# A nanobody against an AMIN domain-containing protein

The target is an AMIN domain-containing protein from a Deltaproteobacteria bacterium. Its site spans strands, loops and helices, mixing aromatic and aliphatic surfaces with charged side chains.

Target sequence: MKRRYVLLSVFLATTSASAAVIRPSMRHEAGGQQTRRYVTEGFFVGGERTVTAAKLTDIRRAKSGDGSERVVFDLSSIADDKEAMPYFQVQAAPEEGRFIVSIWANVAYDFEPARVSKMFAKSGHFKRLNVLPRVEEGLTIIELTLADSASKKKPKFEVFRLSGPSRIIMDIL

Starting nanobody: QVQLQESGGGLVQPGGSLRLSCAASGSISRFIFVGWYRQPPGKQREWVATILGLGPTFYADSVKGRFAISRDNAKNTVYLQMNDLKPEDTAVYYCNALSVSGESWGQGTQVTVSS

Here is the predicted structure of the unmutated complex.
Amino acid sequence: MKRRYVLLSVFLATTSASAAVIRPSMRHEAGGQQTRRYVTEGFFVGGERTVTAAKLTDIRRAKSGDGSERVVFDLSSIADDKEAMPYFQVQAAPEEGRFIVSIWANVAYDFEPARVSKMFAKSGHFKRLNVLPRVEEGLTIIELTLADSASKKKPKFEVFRLSGPSRIIMDIL
Amino acid sequence: QVQLQESGGGLVQPGGSLRLSCAASGSISRFIFVGWYRQPPGKQREWVATILGLGPTFYADSVKGRFAISRDNAKNTVYLQMNDLKPEDTAVYYCNALSVSGESWGQGTQVTVSS
């Protein structure tokens, strides 16, 4: 028996002028090294859409003495290509006090979302991290919610990538 | 709650084309993604294509090079252009969207590819 849904016909009467549109000038490339050219808005992109075998193995956080934080997304090694990086994007969503990280990789078998989320609850910049796997697509979405104090400061960030092993690095000030 | 409505399905011969539409009751520029899924007769629902809020597109291997997902933010509509259709593309096609307020599914539109 196929699942059937009752169609709920609810029409939204709000004006279309409220929608935010991402401009192309807000696109930044996540390069192979830290540049310290931080931004307050827009998004970083990197990796290759043809890389499909990597897995997200861990998400780590480190705090520097100056109060800045580094978030690291660890990716599994791909045999024969230490520089392989699946497509990823890191988008600031300032209207919602959040960053949306999309990585075209599934989580590894032993990935522990609850441990990662608990570690981010103690961050100075972030109050919450949610991992939203889309297993069939091979996509992992991570929502990083800014703490209220950090959101008011309009934090700066940079994203870059490293190899050996593949890592996506987000620095937030 | 955001509502999604698919249209544009129908009967088409092998090698033919169809364009499916997914109209949303809210702004699609606020979605994390919009995707197309299909359920072939007697089989589980399977992923077809995804467009991220930033614009990048992704496809299942079975449709790469034949299908194209796109969007029109002004019309709050996502499209699936299906070219070079094959009998195995026969399915009910569903639109799916994820936003910060949750996940929404459309009711589906039938595509039948038959000689």
């Amino acid at each position: 028996m196929k699942r059937r849904y009752v169609l709920l016909s609810v029409f939204l009467a709000t004006t279309s002028a409220s929608a935010a549109v991402i401009r192309p000038s807000m696109r930044h490339e996540a390069g192979g090294q830290q540049t310290r050219r931080y931004v307050t808005e827009g998004f970083f992109v990197g990796g290759e859409r043809t890389v499909t075998a990597a897995k997200l193995t861990d998400i780590r956080r480190a705090k520097s003495g100056d109060g800045s934080e580094r978030v690291v997304f660890d990716l599994s090694s791909i045999a024969d290509d230490k520089e392989a990086m699946p497509y990823f994007q890191v988008q600031a969503a300032p209207e919602e006090g959040r960053f949306i990280v999309s990585i075209w990789a599934n989580v590894a078998y032993d990935f522990e979302p609850a441990r990662v989320s608990k570690m981010f609850a103690k961050s100075g910049h972030f109050k919450r991290l949610n991992v939203l796997p889309r297993v069939e697509e091979g996509l992992t979405i991570i929502e990083l919610t800014l703490a209220d104090s950090a959101s008011k400061k309009k934090p700066k960030f940079e994203v870059f990538r490293l190899s050996g092993p593949s890592r996506i690095i987000m620095d937030i000030l | 709650q955001v509502q999604l409505q698919e249209s544009g399905g129908g009967l088409v011969q092998p090698g033919g084309s169809l364009r499916l539409s997914c109209a949303a009751s809210g702004s699609i520029s606020r979605f994390i993604f919009v995707g197309w899924y299909r359920q072939p007769p007697g089989k589980q629902r399977e992923w077809v294509a995804t467009i991220l809020g930033l614009g990048p597109t992704f496809y299942a291997d079975s449709v790469k090079g034949r299908f194209a997902i796109s969007r029109d933010n002004a019309k709050n509509t996502v499209y699936l252009q299906m070219n070079d259709l094959k009998p195995e593309d026969t399915a009910v096609y569903y639109c799916n969207a994820l936003s910060v307020s949750g996940e929404s599914w459309g009711q589906g539109t039938q595509v039948t590819v038959s000689s």

The binder's CDR2 loop lies against target F43, Y87 and W104. CDR1 meets target I100 and I141, CDR3 reaches target R98 and R134, and the framework touches target E136 and E137. Target residues are always labelled as such; all others belong to the binder.

The structures and binding effects described here are a model's predictions, presumably reasonable but never measured. Each step modifies the template, meaning the best design so far.

## 1. I32P/P56N

In CDR1, I32 rests against target I100; in CDR2, P56 rests against target Y87. Binding of the I32P/P56N variant is predicted to be severely impaired, and the template stays.

No reliable arrangement of the complex emerges. Adding one proline and removing another may disturb both loops, but their effects cannot be separated.

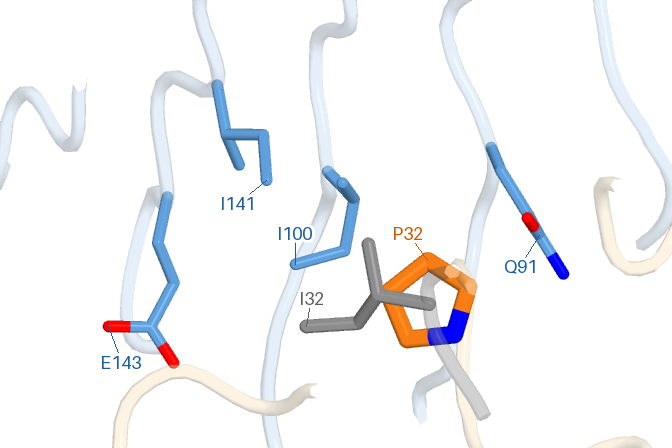
I32P, with the old side chain in gray, the new one in orange and target Q91, I100, I141 and E143 in blue. In every panel, a dashed line is a polar contact in that particular model; some don't hold up in repeat predictions, and the text doesn't count them.

## 2. I32A

This replacement trims the side chain touching target I100 to a methyl group. With I32A, the binder is expected to bind about as tightly, and the template is unchanged.

The binder shifts, and A32 and R30 make backbone hydrogen bonds with target Q89 and Q91, respectively. These may offset the lost packing.

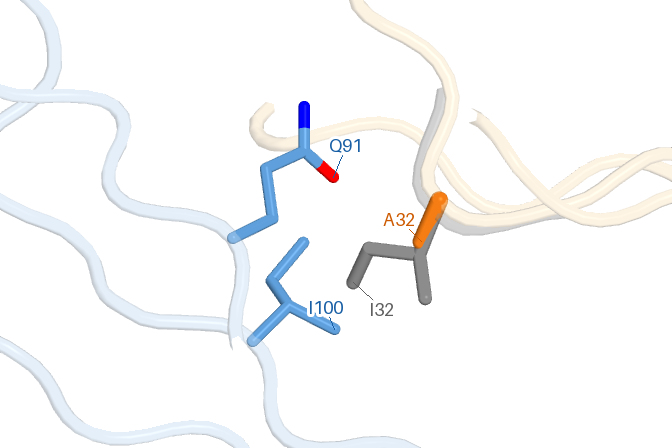
I32A near target Q91 and I100, with the old binder superimposed on the new pose.

## 3. F33L/P56Y

F33 in CDR1 contacts target R134 and I141, while P56 contacts target Y87. In the model, F33L/P56Y seems to leave complex formation essentially unaffected, and it is not adopted.

L33 keeps only target R134, whereas Y56 reaches target V45 as well as Y87. A loss in one loop may balance a gain in the other.

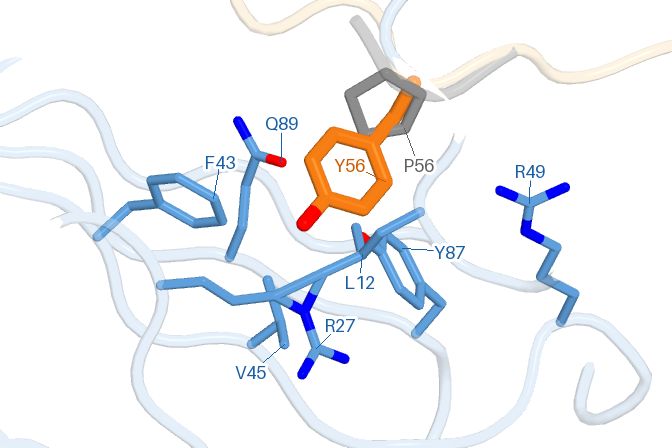
P56Y with target L12, R27, F43, V45, R49, Y87 and Q89, the old binder overlaid on the new pose.

## 4. F58W/N96E

F58 in CDR2 lies against target R49, Y87 and W104, and N96 in CDR3 grazes target R134. F58W/N96E is best regarded as neutral for predicted binding, so the template stands.

W58 keeps the same partners. E96 forms a salt bridge with target R134 but also approaches target E137, whose negative charge may cancel the benefit.

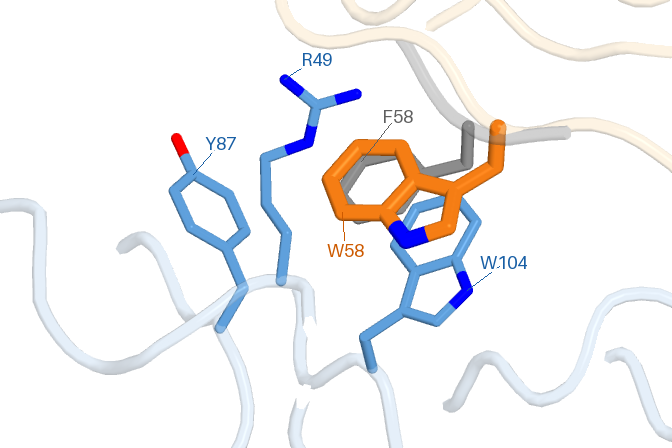
F58W beside target R49, Y87 and W104.

## 5. S29G

S29 in CDR1 hydrogen-bonds to the backbone of target A20. Computed binding of the S29G variant is essentially unchanged, and serine stays.

Glycine lacks the hydroxyl and only brushes target I22, while the shifted binder brings L52 against target Q89. The serine's hydrogen bond appears dispensable.

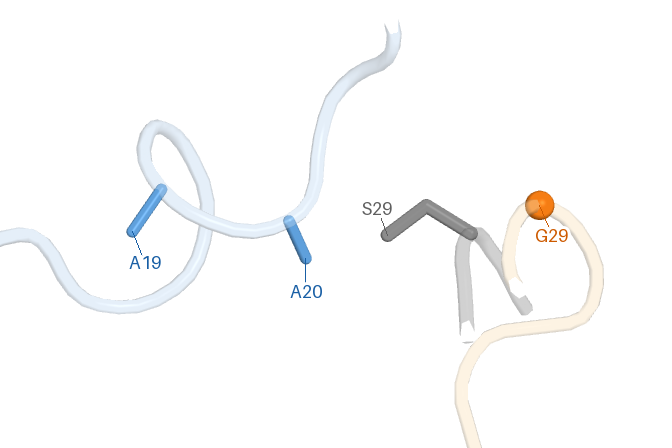
S29G beside target A19 and A20.

## 6. L54N/N96T

L54 in CDR2 nestles among target I22, F43, Q89 and Q91; N96 lightly touches target R134. With L54N/N96T, the binder is expected to bind far less tightly, and both replacements are discarded.

N54 retains target F43 and hydrogen-bonds to target Q89, while T96 has no consistent partner. An amide probably substitutes poorly for leucine's nonpolar bulk, although N96T may share responsibility.

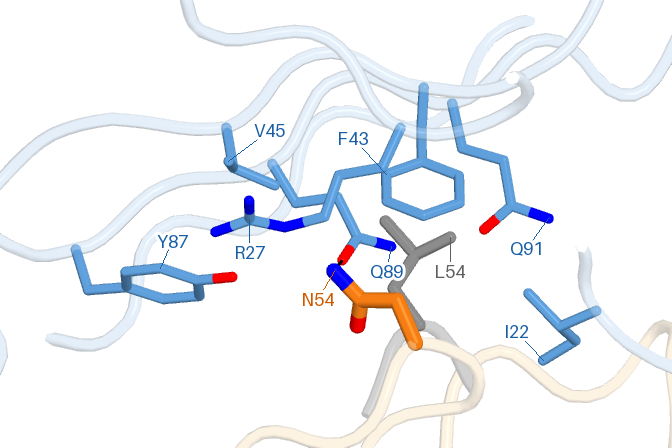
L54N among target I22, R27, F43, V45, Y87, Q89 and Q91.

## 7. I32D/E103D

I32 touches target I100, and E103 in CDR3 forms a salt bridge with target R134. Relative to the template, I32D/E103D is predicted to strongly disfavor complex formation, and it is dropped.

The model cannot place this variant with confidence. A charge beside a nonpolar surface may be costly, and the shorter acid at 103 may struggle to reach its partner.

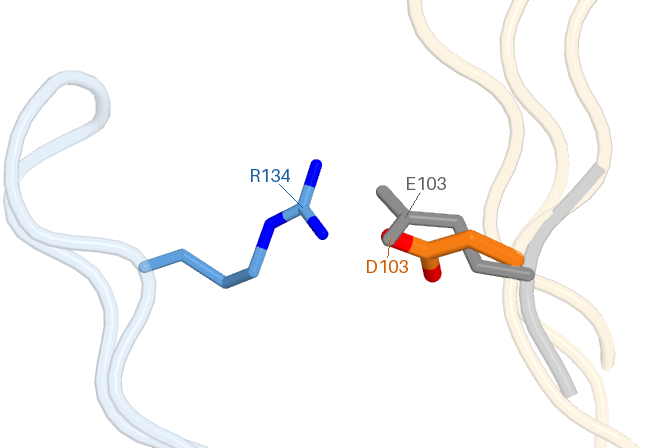
E103D and target R134, with the variant superimposed on the earlier design's pose.

## 8. P56E

The ring of P56 sits against target Y87. P56E amounts to a downgrade in predicted binding, so proline remains.

E56 still touches target Y87 and adds a salt bridge with target R49, so the contacts do not explain the decline. Lost loop rigidity or the cost of stripping water from the carboxylate may outweigh the ion pair.

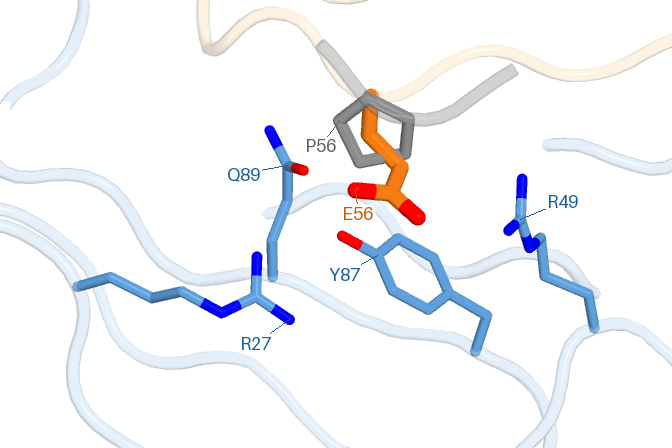
P56E near target R27, R49, Y87 and Q89.

## 9. I32R

Arginine replaces the isoleucine lying against target I100. Modelled binding of the I32R variant is greatly impaired, and the template is retained.

No dependable pose is found. Since alanine is tolerated here, the likely problem is arginine's charge or length more than the loss of isoleucine.

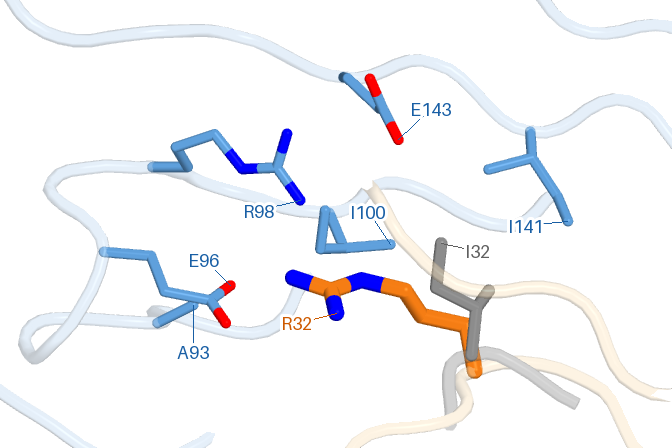
I32R overlaid on the earlier design's pose, with target A93, E96, R98, I100, I141 and E143.

## 10. R30S/L54F

R30 in CDR1 has no persistent target contact, whereas L54 meets target I22, F43, Q89 and Q91. With R30S/L54F, the binder is expected to bind less tightly, and neither is kept.

S30 skims target Q91, and F54 retains only target F43. A flat ring may fit here less well than branched leucine, though an effect of R30S cannot be excluded.

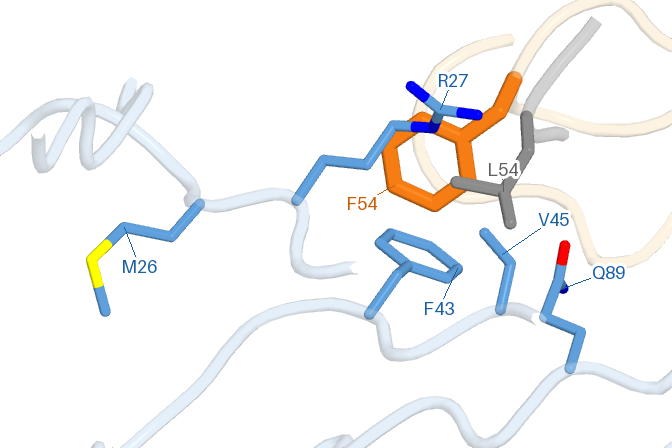
L54F near target M26, R27, F43, V45 and Q89, with the old binder placed on the new pose.

## 11. G53A/L98Y

G53 in CDR2 makes glancing contact with target I22, as L98 in CDR3 does with target I141. In the model, G53A/L98Y seems to favor complex formation, and this variant becomes the template.

A53 settles against target F43. Y98 lies on target I141 and hydrogen-bonds to target E143, its ring and hydroxyl suiting neighboring nonpolar and acidic strand residues. As the binder shifts, V100 gains target Q91 and A93, while some packing by W47, L54 and F58 is lost. Either replacement, or both, may supply the benefit.

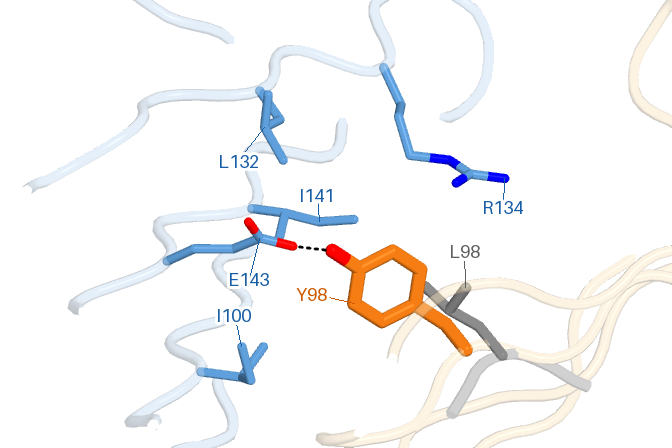
L98Y among target I100, L132, R134, I141 and E143.

## 12. F31L

F31 in CDR1 has no stable contact with the target in this template. F31L counts as neutral for predicted binding and is not carried forward.

L31 only grazes target F43, which suggests that neither side chain contributes much in this setting.

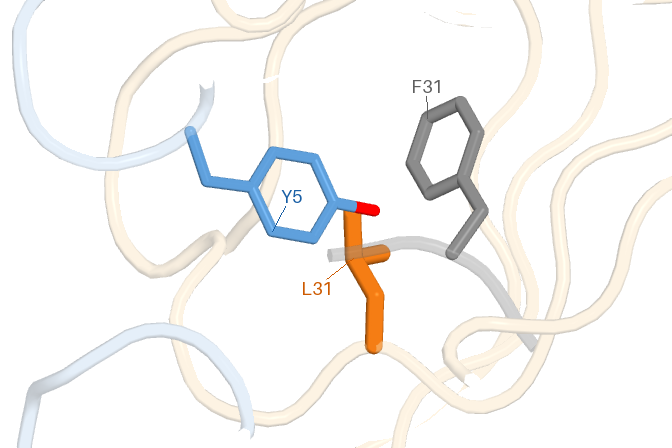
F31L with target Y5.

## 13. L52P

L52 in CDR2 leans on target Y87 and W104. Predicted binding of the L52P variant is improved, and proline enters the template.

P52 keeps both aromatic partners. L54 gains a backbone hydrogen bond with target Y87 and V100 meets target E96, although F33 and N96 lose contacts with target R134. Proline plausibly holds the loop in a useful shape while preserving a nonpolar face.

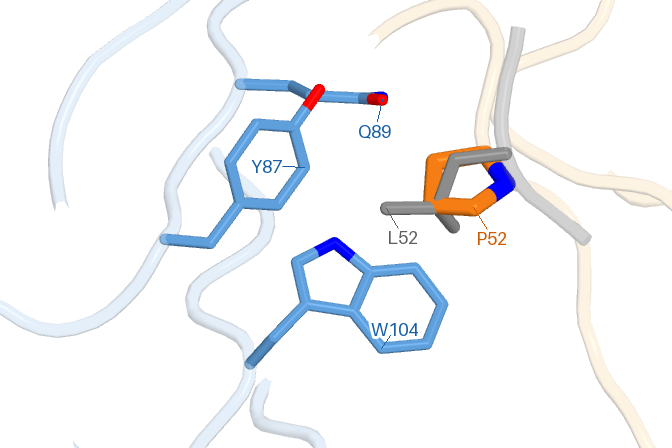
L52P beside target Y87, Q89 and W104.

## 14. I32A/F33I

I32 now touches target Q91 and I100 and makes a backbone hydrogen bond with target Q89; F33 lies against target W104 and L139. With I32A/F33I, the binder is expected to bind more tightly, and both join the template.

A32 has no lasting contact, while I33 fits against target Q89 and W104. W47 and T50 gain hydrogen bonds with target E137, and N96 with target R134, though R30 loses a salt bridge with target E96. Smaller side chains may let the binder seat better. I32A was neutral in step 2, but the template has since changed, so F33I cannot take sole credit.

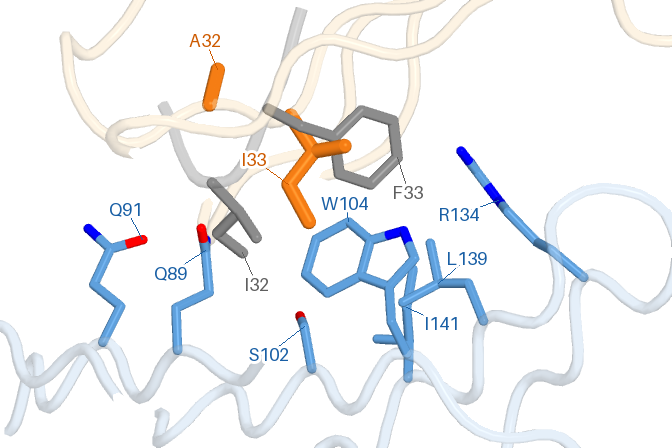
I32A/F33I with target Q89, Q91, S102, W104, R134, L139 and I141.

## 15. F58Y/V100E

F58 contacts target R49, Y87 and W104. V100 in CDR3 sits among target Q91, A93, E96 and I100, with a backbone hydrogen bond to target R98. Relative to the template, F58Y/V100E is predicted to sharply disfavor complex formation, and it is set aside.

Y58 retains only target W104, and W47 loses its hydrogen bond with target E137. E100 keeps most of valine's contacts but brings a negative charge near target E96. Repulsion there, a poorly accommodated hydroxyl at 58, or both could be responsible.

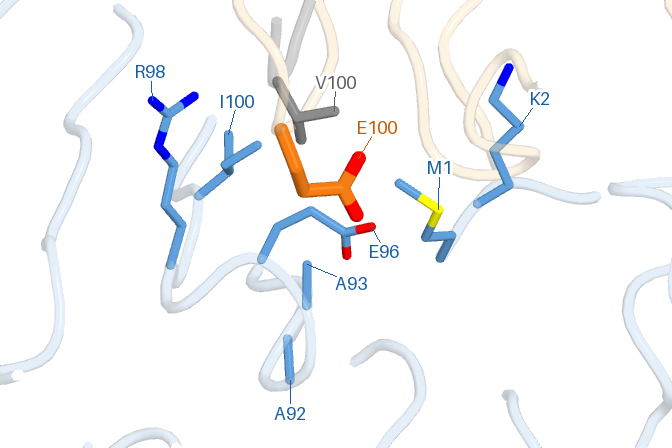
V100E with target M1, K2, A92, A93, E96, R98 and I100.

## The resulting design

The best design comes from step 14 and carries I32A/F33I/L52P/G53A/L98Y. Its predicted binding is far better than that of the starting nanobody, and its interface is modelled with confidence.

Final sequence: QVQLQESGGGLVQPGGSLRLSCAASGSISRFAIVGWYRQPPGKQREWVATIPALGPTFYADSVKGRFAISRDNAKNTVYLQMNDLKPEDTAVYYCNAYSVSGESWGQGTQVTVSS

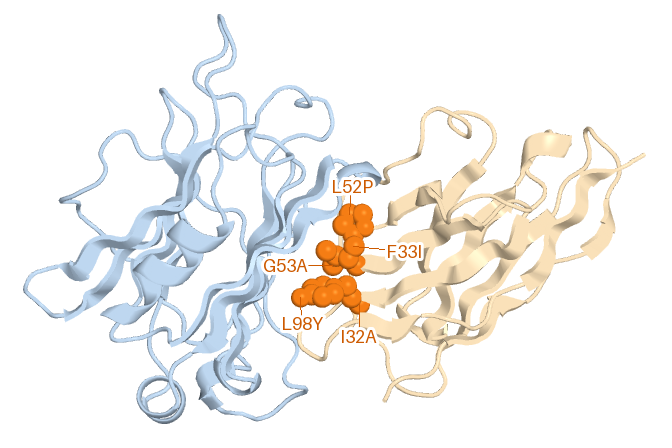
The final complex, with the target in pale blue, the binder in pale orange and side chains that differ from the start as orange spheres.

## What this target wants from a binder

The predictions favor compact nonpolar side chains against target F43, Y87 and W104. I33, P52, A53, L54 and P56 cover this aromatic surface, together with the ring of F58. On the strands, they favor Y98, which covers target I100, L132 and I141 while hydrogen-bonding to target E143, and a small, uncharged V100 nearby.

Polar contacts complete the modelled interface. E103 and N96 engage target R134, and Y37, W47 and T50 hydrogen-bond to target E137. Position 32 is well served by alanine when paired with I33.

The predictions argue directly against arginine at 32 and glutamate at 56. Paired replacements also cast doubt on proline or aspartate at 32, asparagine or phenylalanine at 54, and tyrosine at 58 with glutamate at 100. Overall, they favor close nonpolar fit and well-placed hydrogen bonds over added charge, even where that charge forms a salt bridge.